The target is a VOC domain-containing protein from Bacteria, and the binder is a minibinder of 75 residues.

Target sequence: MREDGKIDYIEWPGGDLPATKAFYSAAFGWTFADYGPDYVAFEGQGTDGGFAKPQEGSSDRPLVILYAHDLEAMLDKVTAAGGVITAPIFSFPGGRRFHFTDPSGNELGVWSATGVE

Starting design, the first incumbent: SNRIITYRDLVDFLMETSGKSEEEVRDILQFLARQGLPEDEEIARNIIAEKAPNISEENLDELLRLMRRFMEQHR

Predicted complex (target, then binder):
Amino acid sequence: MREDGKIDYIEWPGGDLPATKAFYSAAFGWTFADYGPDYVAFEGQGTDGGFAKPQEGSSDRPLVILYAHDLEAMLDKVTAAGGVITAPIFSFPGGRRFHFTDPSGNELGVWSATGVE
Amino acid sequence: SNRIITYRDLVDFLMETSGKSEEEVRDILQFLARQGLPEDEEIARNIIAEKAPNISEENLDELLRLMRRFMEQHR
């Protein structure tokens, strides 16, 4: 269930995906869906997420993705609270997203399934 | 063509080429969008192929091209 301002997904940088899956499965009992050699996804571990093999321009840090029903209103709230927009709202088929940096220097994303027609 | 590619166009194309329902197709596209994966075309290809296994390689190529046009047109 998607709620405004809640963590909805975490994108993890993945180096060695077989080793990463083996680690989280052995230590924490996670299970994964494989999507080719470069992406694995997990669900229901407090949040959903995925590990992606690094590509050119990939971050070496996790990216926490929050949800918002009104993405423009949330962008305004983030800015007013002192966040710095690092990527303005952009659209994919099925959703829209923006990125920001918090006052500690962490990059996060916010996405919405709305506003794509 | 100069025609704007709409979200409906992509939903209809994937429904027609995969045999999935509108709800299923929207779920696949939302899964990709949440993770920003349409910009990672090989990952997006693999996800669509797994979630919609009846789509042909030719239609998957076309879908990815239409998704790229969508993103270019809606920047």

The structures and binding effects described here are all computed predictions, and none has been measured.

Does Y7F/F31E/I47R/M71P render the starting binder less effective at binding the target? Yes, much less effective, by prediction. In the incumbent, Y7 on helix 1 lies against the target's P93, G94, V116 and E117. F31 on helix 2 and I47 on helix 3 both meet the target's Y35, with I47 also reaching Y39, and M71 on helix 4 covers F92 and P93. With the four changes, the model no longer places the binder reliably, so the fate of each contact is unknown. A likely contributor is the charge brought to positions 31 and 47, which are hydrophobic in the incumbent, but the four changes can't be separated. The starting design stays the incumbent.

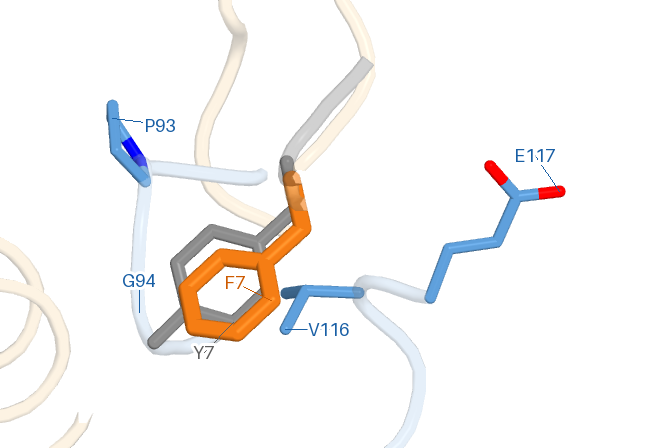
Close-up of Y7F laid onto the earlier design's pose, with the old side chain gray, the new one orange, and the target's P93, G94, V116 and E117 blue. Dashes in these pictures mark polar contacts in a single prediction; only those that persist from model to model count as bonds in the text.

Does L29F/L37H make this binder stickier to the target? Yes, stickier, by prediction. On helix 2, F29 keeps the contact with the target's P93 that L29 had. In the loop after that helix, L37 touches the target's Y39, while H37 instead forms a hydrogen bond with E11. Nearby, the backbone of the binder's A33 gains a hydrogen bond to R97, and that of its G36 gains one to E11. Some contacts go in exchange, including Q35's hydrogen bond to Y9. Histidine is polar where leucine is not, which probably helps beside the acidic E11, though the share of each change is unknown. Both changes are carried forward.

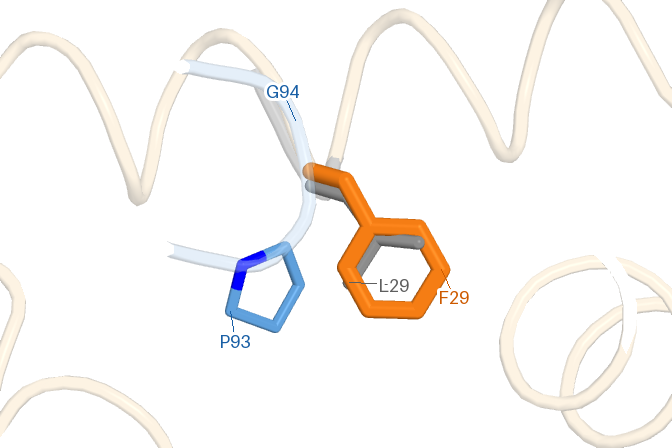
Close-up of L29F, with the target's P93 and G94.

Assess whether A33M/F70W damages binding to the target. It doesn't; predicted binding is stable, about level with the incumbent. A33 on helix 2 touches the target's G94 and W111. M33 reaches much further, to F90, F92, G94, G95, R96, R97 and W111, and the backbone hydrogen bond to R97 stays. On helix 4, W70 keeps F70's contacts with S91, F92 and P93 and adds V116. The binder's K51 also gains a hydrogen bond to Y35. The contacts don't explain why so much extra surface brings no predicted gain. The incumbent is unchanged, and neither change is carried forward.

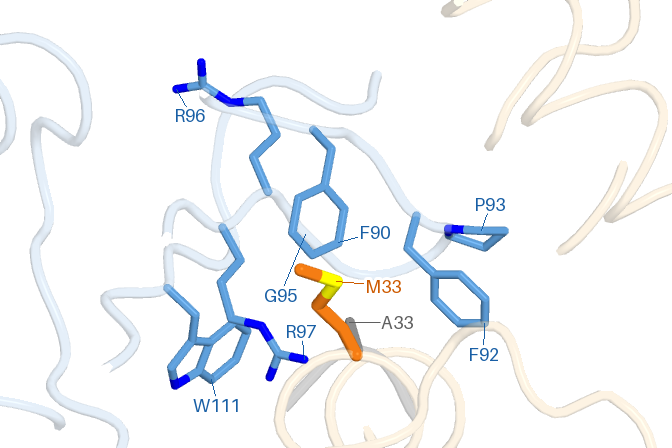
Close-up of A33M, with the target's F90, F92, P93, G95, R96, R97 and W111.

Could you give me your best estimate of whether F31L/A33M/K51Y/F70W strengthens, weakens or preserves binding to the target? Weakens, by this computed estimate. M33 and W70 make the same contacts as in the previous design, which came out level, so the loss arrives with F31L and K51Y, though not clearly with either one. On helix 2, F31 sits firmly against the target's Y35, and L31 only grazes it. On helix 3, Y51 still touches Y35 and has hydrogen bonds to Y35 and E43, so that position looks well engaged. Leucine has no aromatic ring to set against the tyrosine, which may be part of the cost. The incumbent stays as it was.

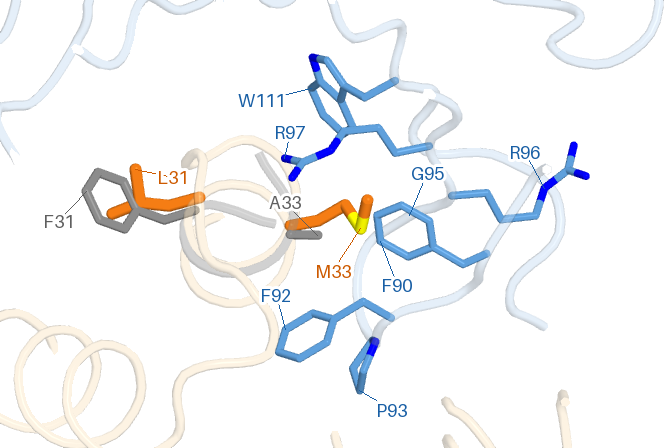
Close-up of A33M and F31L, with the target's F90, F92, P93, G95, R96, R97 and W111.

Is A33M/Q35V/N46D/F70W tolerated without loss of affinity? Yes, and predicted affinity even improves. M33 and W70 again make their broad contacts. In the loop after helix 2, Q35 touches the target's Y9, while V35 turns to Y39 and keeps the backbone hydrogen bond to R97. On helix 3, D46 touches the target's Y35 and G36, just as N46 did. There are losses too: Q30 gives up its hydrogen bond to R2. Since A33M/F70W alone came out level, the gain comes with the addition of Q35V and N46D, which are not tested apart. Valine's hydrophobic side chain probably suits the face of Y39. All four changes are carried forward.

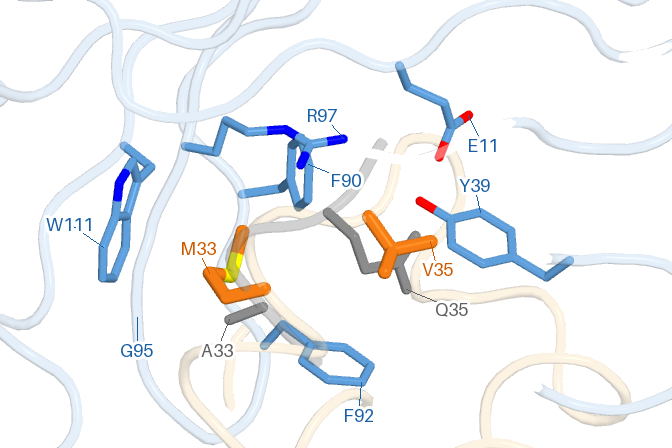
Close-up of A33M and Q35V, with the target's E11, Y39, F90, F92, G95, R97 and W111.

Could I trouble you to assess whether F31M/M33I/V35E/D40H turns this binder into a better or a worse binder? A much worse binder, by prediction. On helix 2, M31 keeps Y35 but loses the target's A41, and I33 loses F90 and G94. In the loop, E35 gains contact and a hydrogen bond with Y9, but its backbone now bonds to Y39 instead of R97. H40 keeps the hydrogen bond to Q55 that D40 had. Around them, the backbone of the binder's G36 loses its hydrogen bonds to E11 and R97. Isoleucine is shorter than methionine, which may explain the reduced reach at position 33, but the large drop can't be pinned on one change. The incumbent stays.

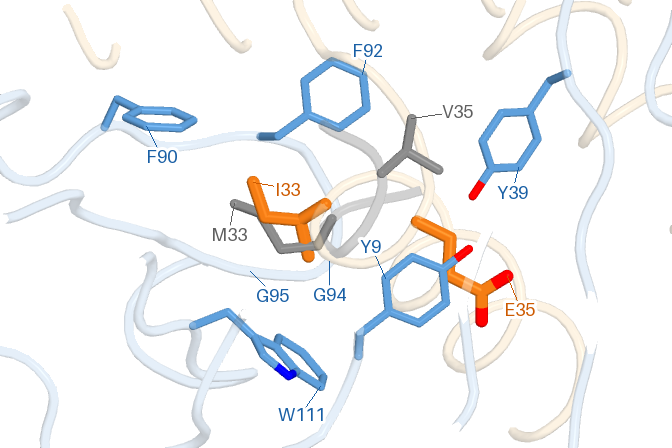
Close-up of M33I and V35E, with the target's Y9, Y39, F90, F92, G94, G95 and W111.

Does Y7M/R26M/E50K/K51Q render the binder less effective at binding the target? Yes, less effective, by prediction. On helix 1, M7 keeps P93 and E117 and gains a backbone-to-backbone hydrogen bond with E117, but it loses G94 and V116. On helix 2, R26 forms a salt bridge with E117, and M26 has no lasting contact. On helix 3, K50 still touches the target's Y35, and its side chain gains a hydrogen bond to the backbone of D34. Q51 keeps both the contact and the hydrogen bond that K51 makes with Y35. Methionine carries no charge to pair with E117, so R26M is a plausible part of the loss, though not an isolated one. Nothing is carried forward.

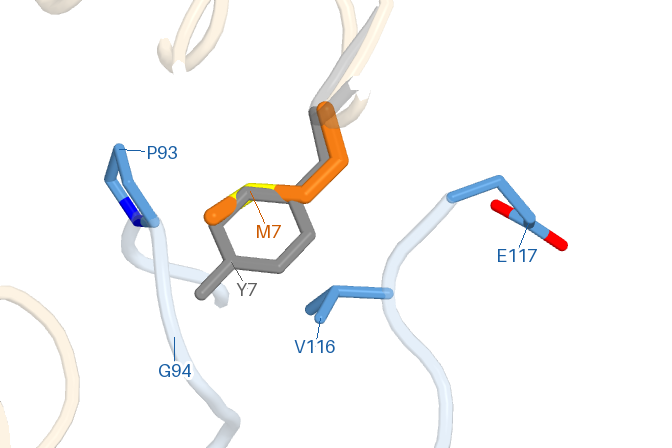
Close-up of Y7M, with the target's P93, G94, V116 and E117.

Does P38F/E39L/I47F make this binder stickier to the target? No, far less sticky, by prediction. The changed residues themselves lose little. F38, in the loop before helix 3, still rests on the target's F92, and F47 on helix 3 still meets Y35. L39 gives up only the faint touch that E39 had on F92. The larger losses are next door, where the backbones of the binder's V35 and G36 both lose their hydrogen bonds to R97, and M33 loses G94. The added bulk of phenylalanine may disturb the loop, but the three changes come together. The incumbent stays.

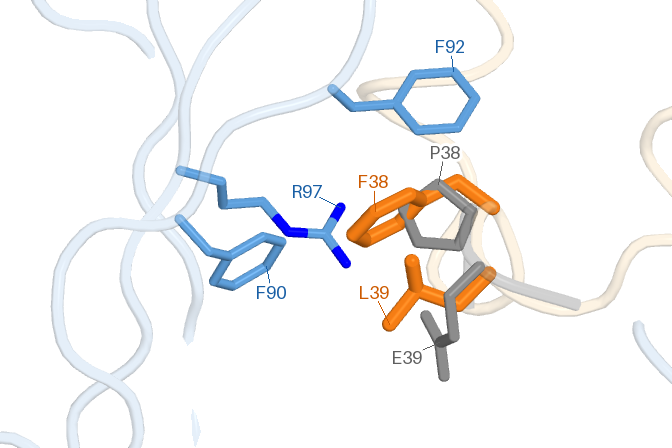
Close-up of P38F and E39L, with the target's F90, F92 and R97.

Assess whether R26H/F29V/R34Q/E50F damages binding to the target. It does; predicted binding suffers badly. In the incumbent, R26 pairs with the target's E117, F29 covers P93, and E50 on helix 3 touches Y35. R34 on helix 2 does the most, with salt bridges to D8 and D48, a side-chain hydrogen bond to the backbone of D8, and contact with Y9 and W111. It does so despite lying near the like-charged R2. The changed binder has no dependable predicted placement, so its contacts can't be compared. Glutamine is neutral and can't form R34's salt bridges, a probable but unisolated cause. None of the four is kept.

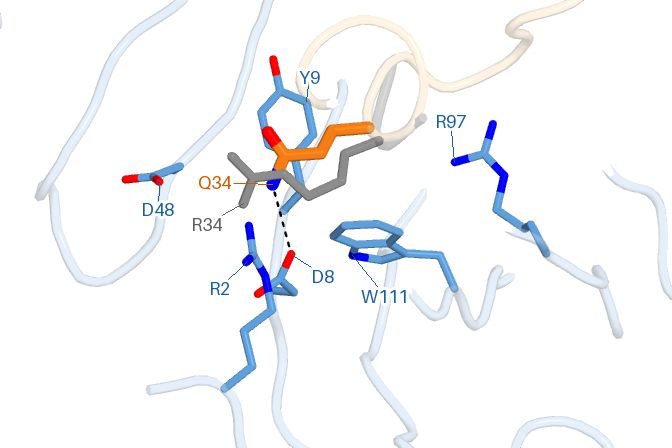
Close-up of R34Q, with the target's R2, D8, Y9, D48, R97 and W111.

Could you give me your best estimate of whether G36F/K51F strengthens, weakens or preserves binding to the target? Weakens, by this computed estimate. The binder's G36 sits in the loop after helix 2, where its backbone has hydrogen bonds to the target's E11 and R97. F36 gains contact with F92 and keeps the bond to R97 but loses the one to E11. On helix 3, K51 touches Y35 and hydrogen-bonds to it, whereas F51 finds no lasting partner. R34 also loses its salt bridge with D48. Phenylalanine's side chain can't hydrogen-bond as lysine's does, which fits the loss at position 51, but the two changes are not separated. The incumbent stays.

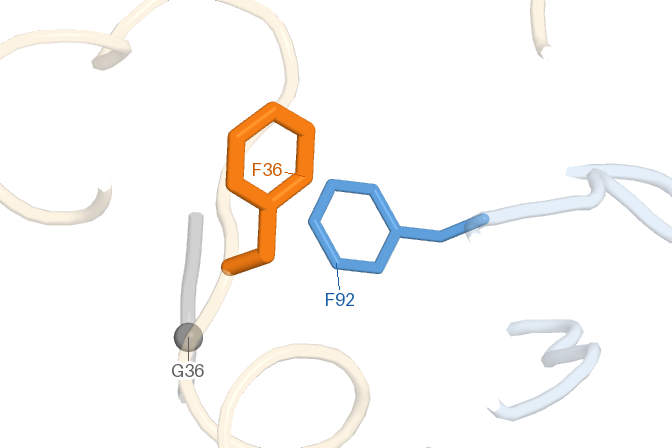
Close-up of G36F, with the old binder laid onto the new pose, beside the target's F92.

Is P38I/D40N tolerated without loss of affinity? Yes, tolerated, with predicted affinity about unchanged. Both positions lie in the loop between helices 2 and 3. I38 keeps the target's F92 and adds F90, while M33 gives up its own contact with F90. N40 keeps the hydrogen bond to Q55 that D40 makes. Q30 also gains a hydrogen bond to R2. Asparagine is polar and close to aspartate in size, so the charge itself seems to matter little beside Q55. With no clear gain, neither change is carried forward here.

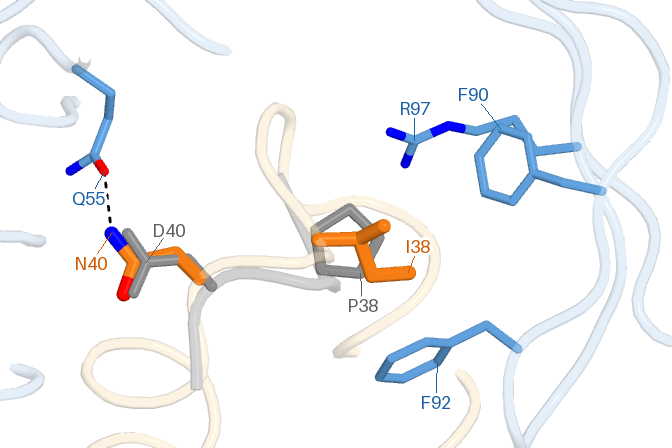
Close-up of P38I and D40N, with the target's Q55, F90, F92 and R97.

Could I trouble you to assess whether E50D/M71F turns this binder into a better or a worse binder? A much worse binder, by prediction. On helix 3, D50 still touches the target's Y35 and even gains a hydrogen bond to it. On helix 4, M71 covers F92 and P93, while F71 keeps only F92. Elsewhere, K51 no longer lies against Y35, though D46 gains a side-chain hydrogen bond to the backbone of the target's G36. These modest shifts don't account for so large a predicted drop, and the pair leaves open which change matters more. The incumbent stays.

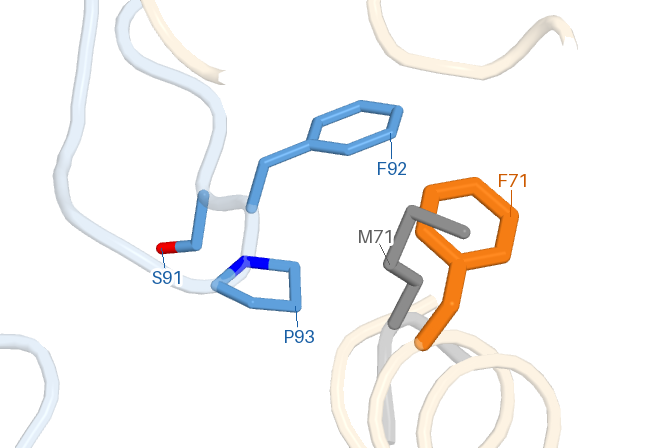
Close-up of M71F, with the target's S91, F92 and P93.

Does L32F/D40E render the binder less effective at binding the target? No; about equally effective, by prediction. On helix 2, F32 keeps L32's contact with the target's F92. In the loop, E40 still touches Q55 but lacks the hydrogen bond that D40 has. M33 loses F90, and R34 loses both W111 and its hydrogen bond to the backbone of D8. Leucine and phenylalanine are both hydrophobic, which probably explains why either serves beside F92. The changes are not carried forward.

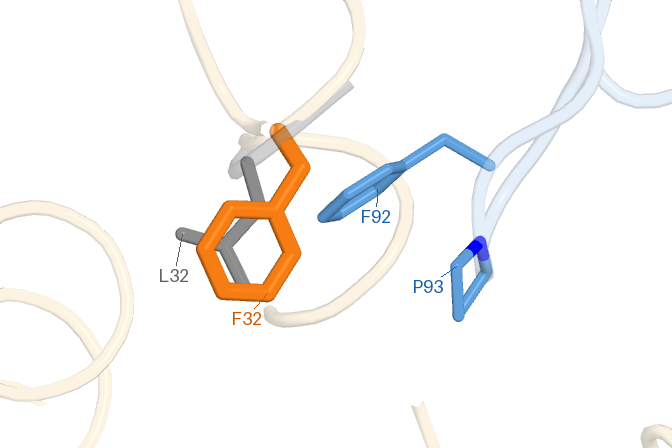
Close-up of L32F, with the target's F92 and P93.

Does M33D/V35I/M71G make this binder stickier to the target? No, far less sticky, by prediction. On helix 2, D33 keeps the target's F92, G95 and W111 and the backbone hydrogen bond to R97, but it loses M33's contacts with F90, G94 and R96. In the loop, I35 keeps Y39 and adds Y9. On helix 4, G71 has nothing to offer F92 and P93, which M71 covers. L32 and M67 also come away from F92. Aspartate is short and charged, a poor replacement for methionine among aromatic rings, and glycine has no side chain. The share of each change remains unknown, and the incumbent stays.

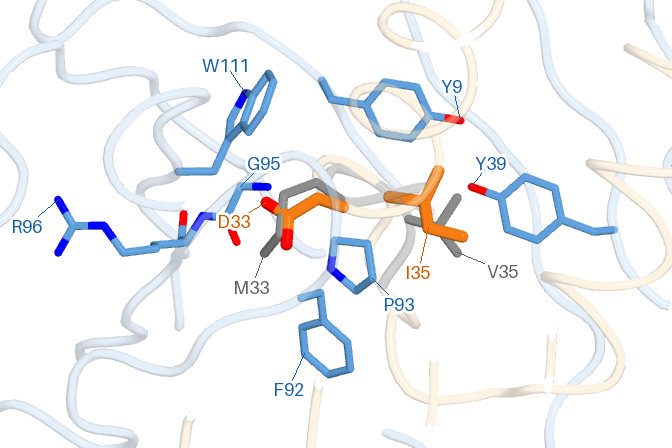
Close-up of M33D and V35I, with the target's Y9, Y39, F92, P93, G95, R96 and W111.

Assess whether R26F/V35A/I47L damages binding to the target. It does; predicted binding suffers badly. On helix 2, F26 loses the salt bridge to E117 and finds no steady contact instead. In the loop, A35 still touches the target's Y39, but its backbone hydrogen bond moves from R97 to Y39. On helix 3, L47 meets Y35 as I47 does. The backbone of the binder's G36 also loses its bond to E11, though H37 gains one there. An uncharged ring can't pair with E117, so R26F probably costs something, but the trio hides how much. The incumbent stays.

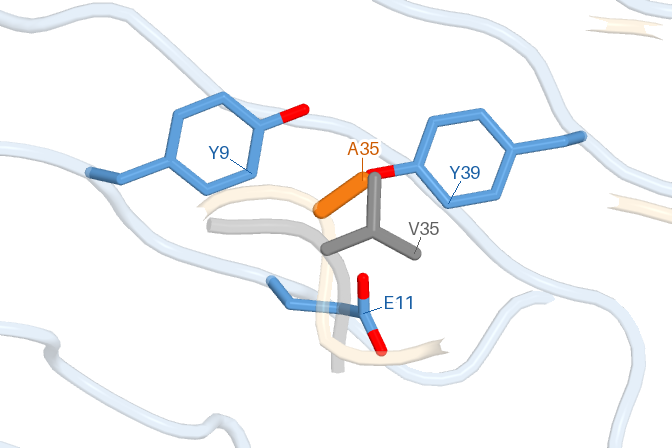
Close-up of V35A, with the target's Y9, E11 and Y39.

Could you give me your best estimate of whether R26E/R34L/D46E/K51F strengthens, weakens or preserves binding to the target? Weakens, by this computed estimate. On helix 2, E26 makes no steady contact, so the salt bridge to E117 is gone. L34 still touches Y9 and W111, adds I65, and gains a backbone hydrogen bond to R97, but it has no charge to pair with D8 and D48. On helix 3, E46 leaves the target's Y35 and G36 for P37 and the like-charged D38, and F51 loses K51's contacts with Y35. The lost charge pairs offer a likely reason, though no change is isolated. The incumbent stays.

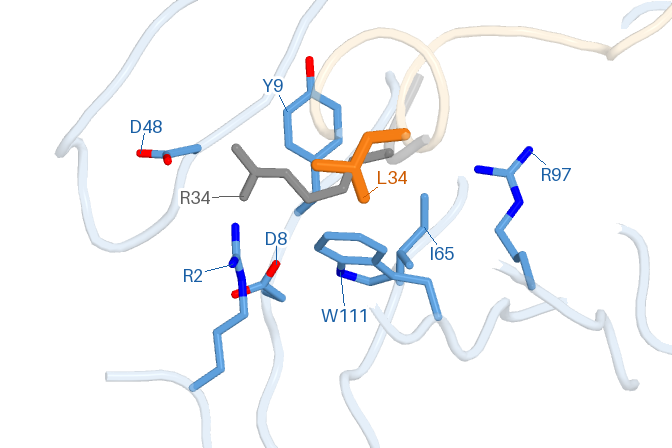
Close-up of R34L, with the target's R2, D8, Y9, D48, I65, R97 and W111.

Is D40N/A44I/H74R tolerated without loss of affinity? Yes, and predicted affinity even improves. In the loop, N40 keeps the hydrogen bond to Q55. On helix 3, A44 has no steady contact, whereas I44 reaches the target's F92. Near the end of helix 4, H74 only rests on S91, while R74 also hydrogen-bonds to it and to the backbone of G115. Q30 gains a hydrogen bond to R2 as well. D40N came out level earlier alongside P38I, so the gain may owe more to the other two, whose added hydrophobic and polar contacts fit it. That is an inference, since neither is tested alone. All three changes are carried forward.

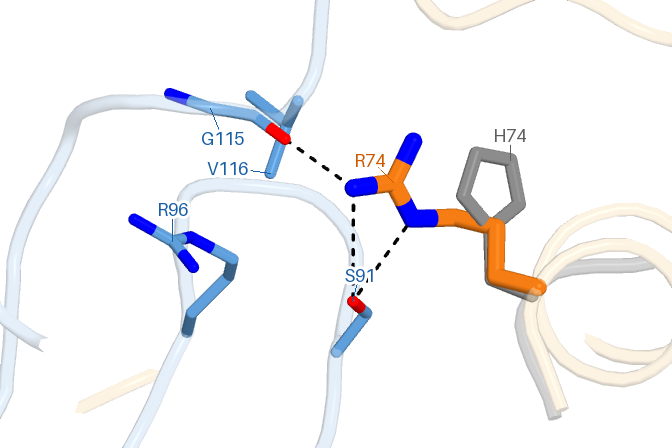
Close-up of H74R, with the target's S91, R96, G115 and V116.

Could I trouble you to assess whether R26Y/N40F/D46G/K51E turns this binder into a better or a worse binder? A much worse binder, by prediction. Y26 on helix 2 and G46 on helix 3 make no steady contact, so the links to E117 and to the target's Y35 and G36 go. In the loop, F40 swaps the hydrogen bond to Q55 for contact with F92 and P93. On helix 3, E51 leaves Y35 and only brushes D34. Y7 and L10 on helix 1 each lose a contact too. Glutamate beside the target's D34 sets like charges together, which probably hurts, but four changes share the drop. The incumbent stays.

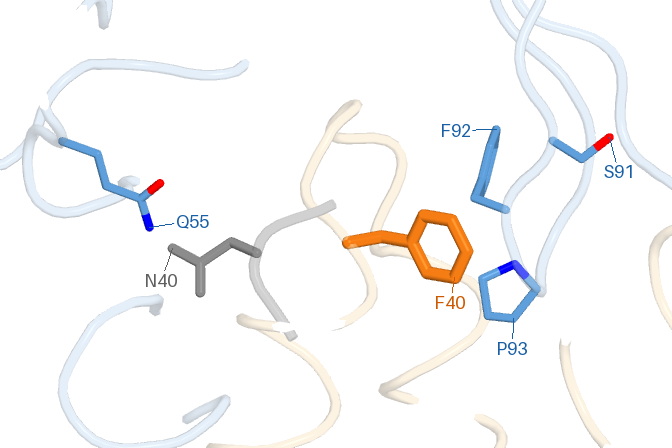
Close-up of N40F, with the target's Q55, S91, F92 and P93.

Does F29Y/Q30I/D46L/R74Q render the binder less effective at binding the target? Yes, less effective, by prediction. On helix 2, Y29 keeps the target's P93, but I30 holds only W111, losing the hydrogen bond to R2 and contact with G94 and A113. On helix 3, L46 keeps Y35 and loses the target's G36. On helix 4, Q74 still touches S91 but loses R74's hydrogen bonds to S91 and the backbone of G115. Isoleucine's side chain can't hydrogen-bond, which accounts for the loss at R2, while the weight of each change stays unknown. None is kept.

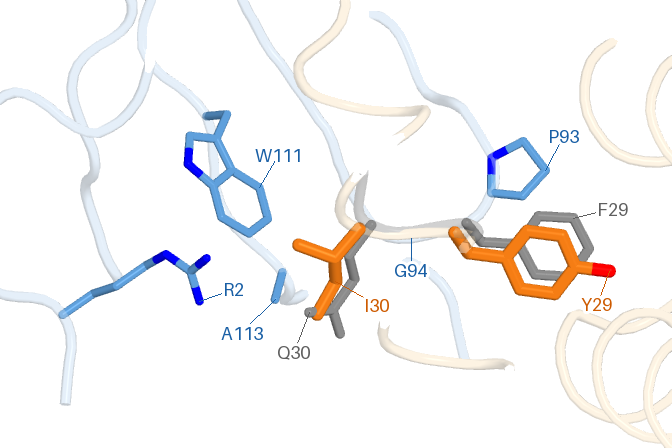
Close-up of Q30I and F29Y, with the target's R2, P93, G94, W111 and A113.

The last incumbent is therefore the overall best, predicted to bind far better than the starting design. It carries L29F, A33M, Q35V, L37H, D40N, N46D, A44I, F70W and H74R.

Final design: SNRIITYRDLVDFLMETSGKSEEEVRDIFQFLMRVGHPENEEIIRDIIAEKAPNISEENLDELLRLMRRWMEQRR

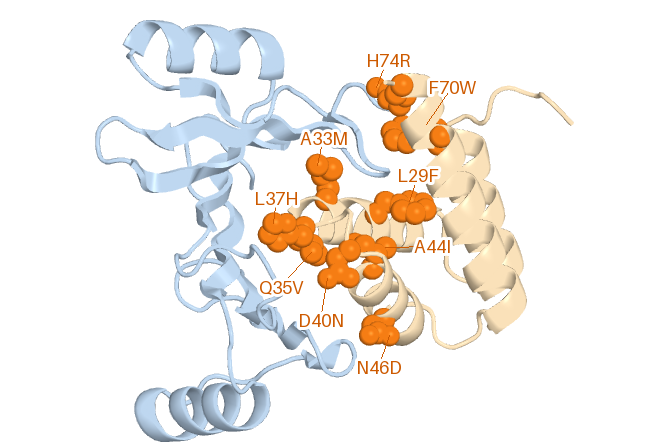
The whole final complex, with the target pale blue, the binder pale orange, and the side chains that differ from the start shown as orange spheres.

What does this target want from a binder? The predictions favor a broad hydrophobic surface over the target's F92 and P93, supplied by F29, L32, M33, P38, I44, M67, W70 and M71. Position 32 accepts leucine or phenylalanine, and position 38 accepts proline or isoleucine. At 71, proline, phenylalanine and glycine all appear in much weaker designs, so methionine is the safer choice. A long, flexible methionine also looks suited to position 33, where isoleucine and aspartate reach fewer residues.

Around that surface, charge belongs in particular places. R26 pairs with E117, and R34 pairs with D8 and D48. Every replacement tried at either position sits in a losing design, though always with other changes. Q30 and R74 add hydrogen bonds at the edges, and position 40 suits a small polar residue near Q55. The target's Y35 is best met by F31, I47, E50 and K51 together, with D46 beside them. In the loop, V35 and G36 hold backbone hydrogen bonds to R97, which favors a modest hydrophobic residue followed by glycine. H37 arrives with a gain, but its bond to E11 is absent from the final interface, so its value is less certain.

The predictions advise against charge at 31 or 47, the loss of arginine at 26 or 34, and bulk at 36. They also warn that added contacts alone don't ensure a gain, as A33M/F70W shows. Most of these lessons come from combined changes, so they are best held as leanings to be tested one position at a time.